# Redesigning a minibinder for a sigma-70 factor

Our target was an RNA polymerase sigma-70 factor from Cytophagales.

Target sequence: MRVFKVYSDDKLVELMRQQDMAAFDEIYYRYWKRLYAMAYNRVHSKMVAEELVQEIFISVWVNRTTLQVQNLSGYLFTATKYKVISYYERQLTRKTYLEKQIAITQDRDDTTEHTVLLNDLHDALDREVSKLPARCQEVFRLSREENLSIKQVAAQMGVSEKTVENQLLKALKVLRTSLRHYTLSVIVLFFLP

Starting binder: MTREERIRRKLRKLLKSLIEQYDSMDDDEDREELKDFVEPFKEMVKNSKKYSPERIAYFIAGLSIALRFFFRGVSDEFMDAIVELLSEVSEDDE

Predicted structure:
């Protein structure tokens, strides 16, 4: 029975922050079809679209106590866009792995060079993020890997929004310096035949 | 219009939007970071026929990573454009 059907999204989010499972179930029921349709229209696979939508709602429940949104619909659709992008990044990385195995056994082509660069960028990024000071690393991962807003990161970490912004800016400056040659390499590789 | 031409048109539209955003920026830090990309992006717009859909896919994936990790954020409109382009370049088997 969907008793919470008449509640606003804001009320449901408030109740879910207090660990009300029925409020979460109502949010899921309101949005799962629309998120699925968006994901399916982009990935063209029932199974993948279902998995992406499941990942979104798992993340919503896991982060429920710190979730602060003024527009739940906008948050969920933005999260879906990030999941689709991440799916394609993983697909390109997975394709790169297979192409490396083929290149070892066969002649290489220019596509192999592009896929090596993308993999190197991912690896370099993971390494440089891991070197950040602990709080800076946590802010960066919550913001960029979990796609939390500055307000959500601040609430989860128990710090001010200004502190989160300063830590994020610090992380970006370090990464811009340490990874500059990878960003230039993306451009140079694209312009080479 | 062929699929390749649609993909190249979407690439040109995305890159033109980034160049326009750069021209309107007042933030010296983000503007300075984009400075080195502006002329390469203009060249790509002029020469989009040079690039296969698969090559465009790798570039857009790399650009997405760069925009997320080297800049303070990207608008929802850019995210939509990236999603559409990645989806289109992945459709060649449908």

Every structure and outcome here came from a model's prediction, not from an experiment.

## Round 1: F69Y

We began with F69Y, and the binding outlook was likely positive. In the binder's third helix, tyrosine lay against target L125, F140 and R144, just as phenylalanine had, so the contacts left the gain unexplained. This became the reference, our best design so far and the basis for the next replacement.

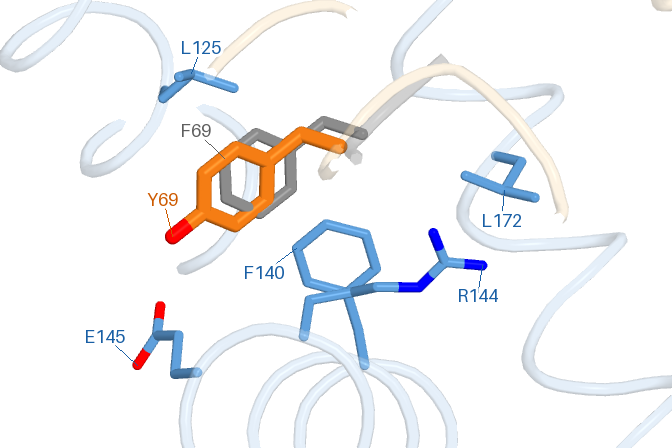
F69Y near target L125, F140 and R144, with the old side chain gray, the new one orange and target residues blue. Dashes in these pictures mark polar contacts in a single prediction; the text goes by what most predictions agree on, which may be fewer bonds.

## Round 2: S87D

For S87D, the predicted verdict was a loss. This fourth-helix serine had hydrogen-bonded to the backbone of target R42. Aspartate traded that bond for ones to target H44 and Y88, while binder A61, Y69 and L86 each lost some packing. Those losses may have outweighed the new bonds, and we kept serine.

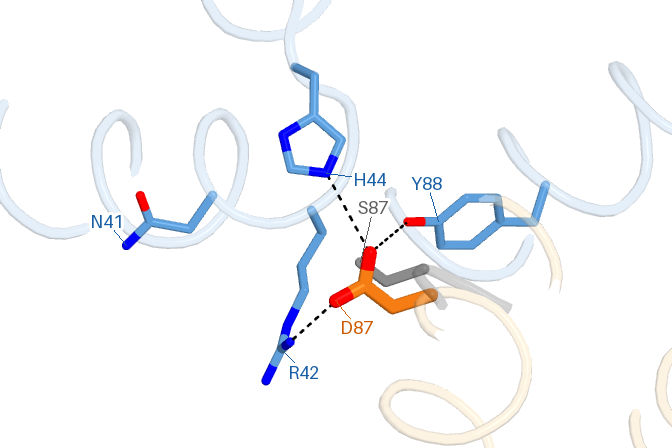
S87D with target R42, H44 and Y88.

## Round 3: D36E

What D36E did to predicted binding was leave it about the same. In the second helix, the longer glutamate turned a glancing contact with target R180 into a salt bridge. Such bridges can be worth little when water competes for the charges. The reference stood.

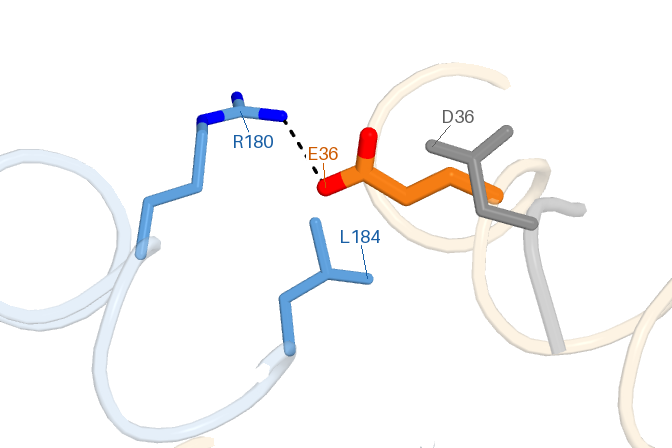
D36E with target R180 and L184.

## Round 4: F41L + Y58S + A61F + R68K

With F41L + Y58S + A61F + R68K, the outlook was likely negative, and the model could not place the binder reliably. Serine removed a ring that had rested on target L92, H114, L118 and F190, while phenylalanine added bulk beside target L118. Either could have hurt, but neither was tested alone. We dropped the set.

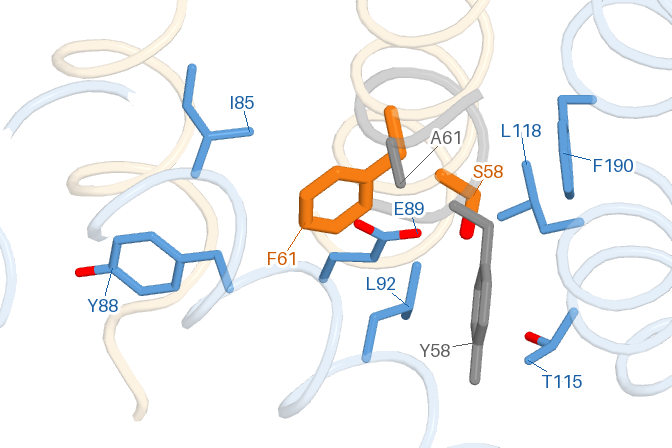
Y58S and A61F with target L92, T115, L118 and F190.

## Round 5: E33R

E33R drew a neutral predicted verdict. Both side chains leaned on target R176, although arginine brought like charges together. Charge apparently mattered little at this second-helix position, and glutamate stayed.

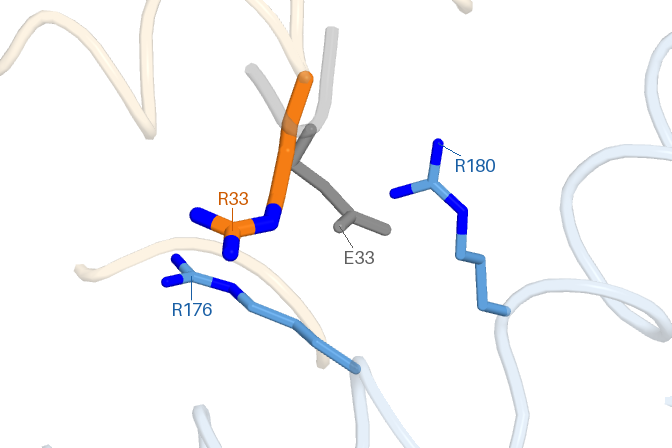
E33R with target R176 and R180.

## Round 6: L86F

What L86F did, in the model, was strengthen binding. Leucine, in the fourth helix, had touched target I85 and Y88, whereas phenylalanine touched only Y88. Perhaps ring against ring made the better fit. Binder R55 also picked up a hydrogen bond to the backbone of target L192. We carried F86 forward.

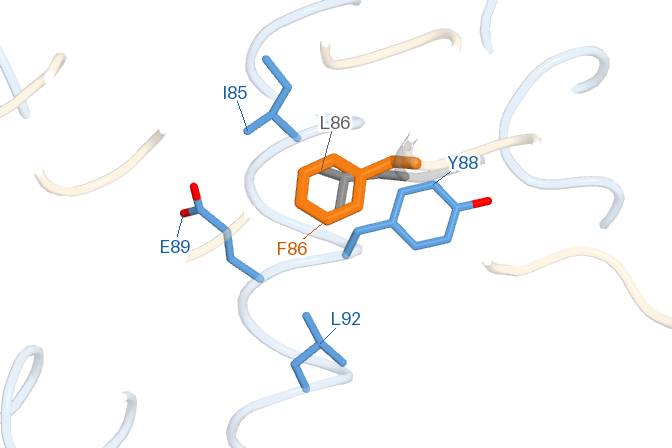
L86F with target I85, Y88 and L92.

## Round 7: G62I + S64V + R72Y + S87E

The outlook for G62I + S64V + R72Y + S87E was likely positive. Isoleucine reached target L121 and I187, adding nonpolar surface where glycine had offered almost none. Valine gave up serine's hydrogen bond to target E89.

In the loop after the third helix, tyrosine kept the backbone bond to target R144 and added packing against target L168, L169 and L172. Glutamate formed a salt bridge with target R42, which the shorter aspartate had not done. We could not divide the credit, and the whole set entered the reference.

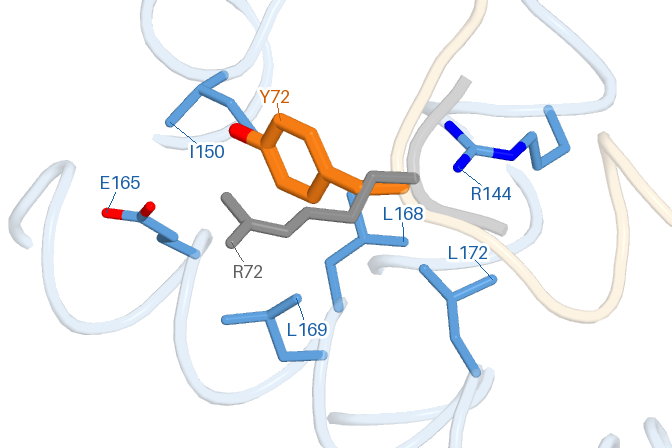
R72Y with target R144, L168, L169 and L172.

## Round 8: P40A

For P40A, the computed verdict was a gain. The contact moved from target I187 to F191, and binder D30 and L34 settled against target R176, with D30 also bridging to target K173. Proline tends to bend a helix, so alanine may have let the second helix seat better. We kept it.

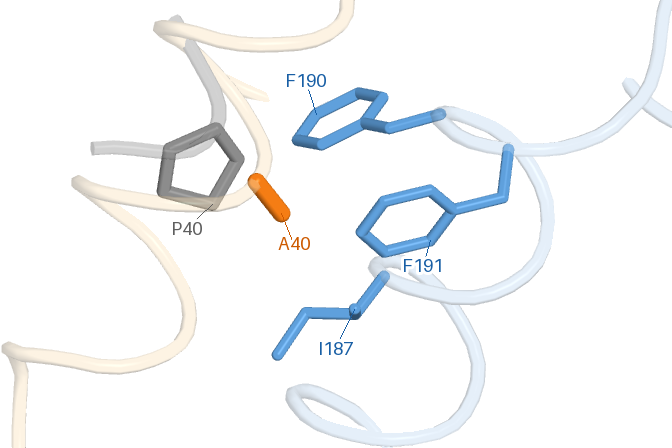
P40A with target I187 and F191.

## Round 9: I65Q

What I65Q did to predicted binding was weaken it sharply, leaving no dependable bound arrangement. Isoleucine had sat in the third helix against target L118, L121 and H122. A polar amide was probably costly to bury on that largely nonpolar patch, and isoleucine stayed.

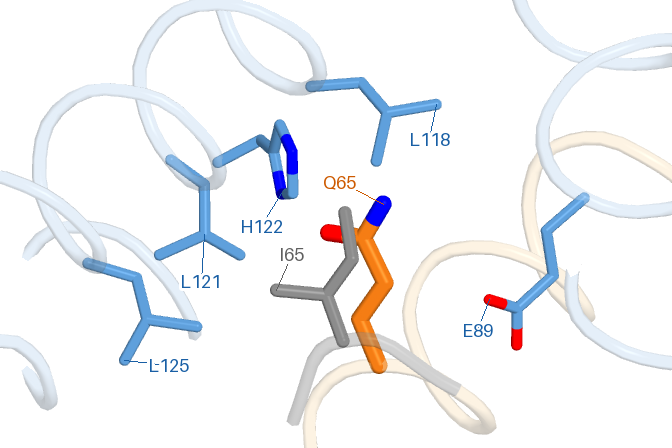
I65Q with target L118, L121 and H122.

## Round 10: D36I + Y51I + F59N + I65Y

For D36I + Y51I + F59N + I65Y, the outlook was likely very negative. Binder position 51 lost its hydrogen bond to the backbone of target F190, and asparagine offered that residue's ring a smaller, polar partner. Tyrosine at 65 touched target L121 and L125 but left L118 and H122, while position 36 shifted from target L184 to I187. With no single cause isolated, we discarded them all.

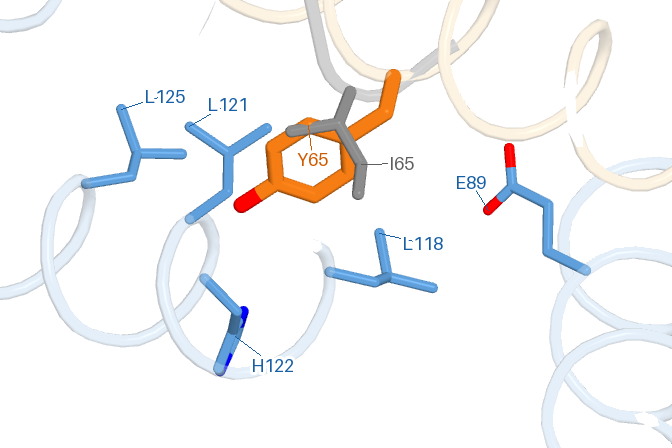
I65Y with target L118, L121, H122 and L125.

## Round 11: F41M + R55P + F59Y + F71L

On F41M + R55P + F59Y + F71L, the predicted verdict was a large loss. Proline gave up arginine's contacts with target H114 and L192, and may have strained the third helix. Tyrosine left target F190 and merely grazed V186. Binder position 41 still had no stable partner, and 71 kept its backbone bond to target R144. The reference was unchanged.

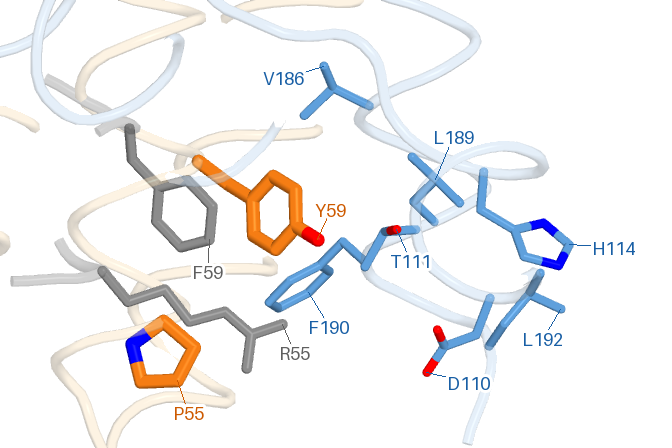
F59Y and R55P with target H114, V186, F190 and L192.

## Round 12: E84D

What E84D did was leave expected binding roughly where it was. In the fourth helix, aspartate made a salt bridge with target R42, which glutamate had only brushed. Once again an added bridge brought no clear benefit, so we kept glutamate.

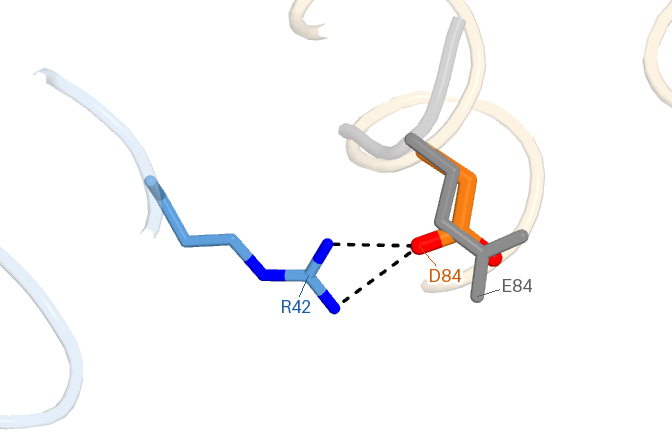
E84D with target R42.

## Round 13: F70L

F70L had a likely negative binding outlook. At the end of the third helix, either residue made a backbone hydrogen bond to target R176. Elsewhere, binder Y72, V83 and E87 lost contacts with target E165, V84 and H44, respectively. The ring may have helped indirectly by supporting the binder's shape, and it stayed.

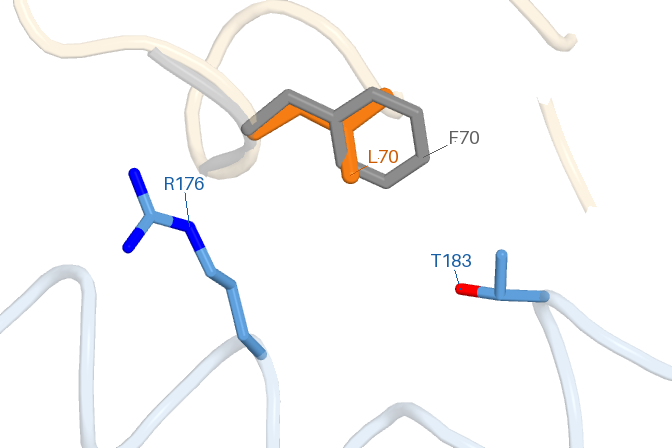
F70L with target R176 and T183.

## Round 14: M25Y + E54M + F71M + E84Q

The computed verdict on M25Y + E54M + F71M + E84Q was a large loss. Methionine at 54 could not keep the salt bridge to target K95. Binder positions 25 and 84 had little contact to lose, and 71 retained its backbone bond to target R144. Farther off, binder D30 and L34 lost their packing on target R176, and binder A40 left target F191. The cause remained unresolved, and we kept none of these replacements.

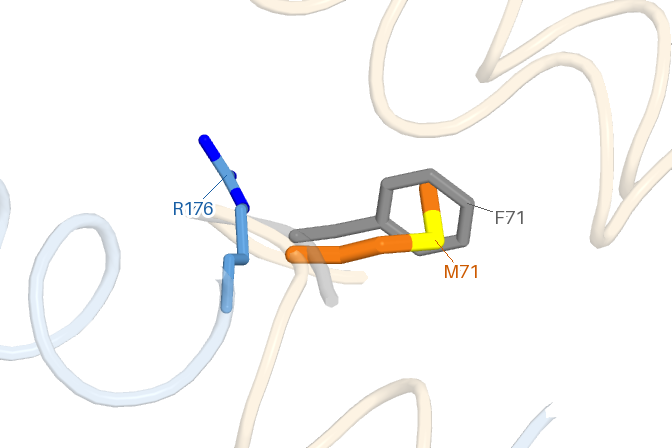
F71M with target R176.

## Round 15: A40V + I65L + D76N + M79L

What A40V + I65L + D76N + M79L did to modelled binding was weaken it. Valine moved from target F191 to L184 and I187, and leucine at 65 exchanged target L118 for L125. Asparagine preserved the hydrogen bond to target T78, while leucine at 79 held target Y82 but lost K81 and I85. These were conservative replacements, yet together they seemed to spoil the fit. The reference stood.

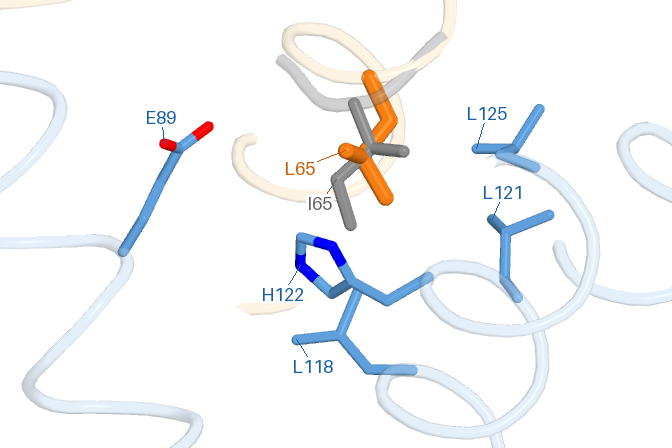
I65L with target L118, L121, H122 and L125.

## Round 16: Y51F

For Y51F, the outlook was likely negative. This loop tyrosine had hydrogen-bonded to the backbone of target F190. Phenylalanine, lacking the hydroxyl, lay against target F191 instead, and binder A40 and E43 lost their hold on that residue. The hydroxyl probably helped position this edge of the interface, so tyrosine stayed.

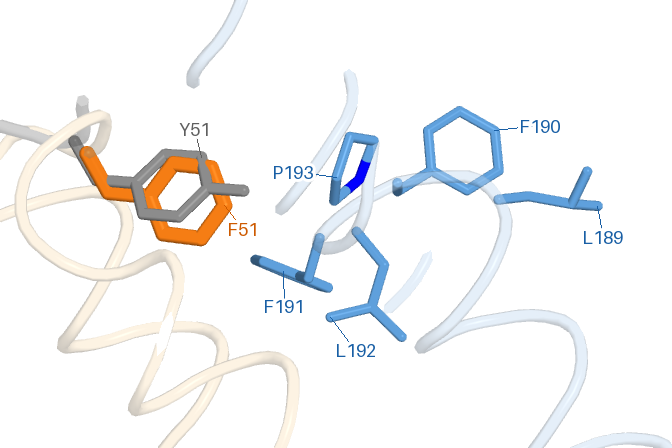
Y51F with target F190, F191 and L192.

## Round 17: F86L

With F86L, the predicted verdict was a loss. Leucine regained target I85 alongside Y88, but binder M79 lost target I85, and binder R68 lost its backbone bond to target R144. This agreed with round 6 in favoring the ring, and we kept F86.

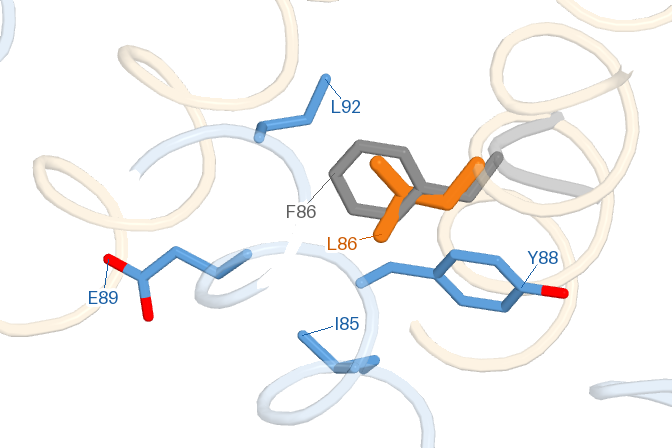
F86L with target I85, Y88 and L92.

## The resulting design

The best design came from round 8 and carried P40A + G62I + S64V + F69Y + R72Y + L86F + S87E. It was predicted to bind far better than the start, with a confidently modelled interface.

Final binder: MTREERIRRKLRKLLKSLIEQYDSMDDDEDREELKDFVEAFKEMVKNSKKYSPERIAYFIAILVIALRYFFYGVSDEFMDAIVELFEEVSEDDE

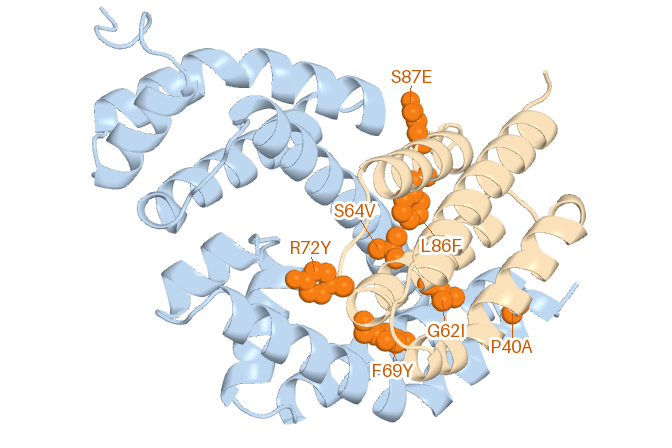
The whole final complex, with the target pale blue, the binder pale orange and side chains that differ from the start as orange spheres.

## What this target wants

So what did the predictions favor? At the center, they favored largely nonpolar packing from the binder's third helix: Y58 and I65 around target L118, F59 on target F190, and tyrosine at 69, which ended up against target L125, L175 and L179. Isoleucine at 65 outperformed glutamine, and the sets containing tyrosine or leucine there also fell behind.

Around that center, the model preferred alanine over proline at binder position 40, tyrosine's hydroxyl at 51, and phenylalanine over leucine at 70 and 86. Binder I62, V64, Y72 and E87 were supported only as a group. Backbone hydrogen bonds from the binder's 68–72 stretch to target R144 and R176 completed the fit.

The predictions argued against glutamine at binder position 65, aspartate in place of serine at 87, and combinations that stripped the rings from 58 or 59 or put proline at 55. Added salt bridges at 36 and 84, and reversed charge at 33, made little difference. Close packing and well-placed hydrogen bonds appeared to matter more than extra charge pairs.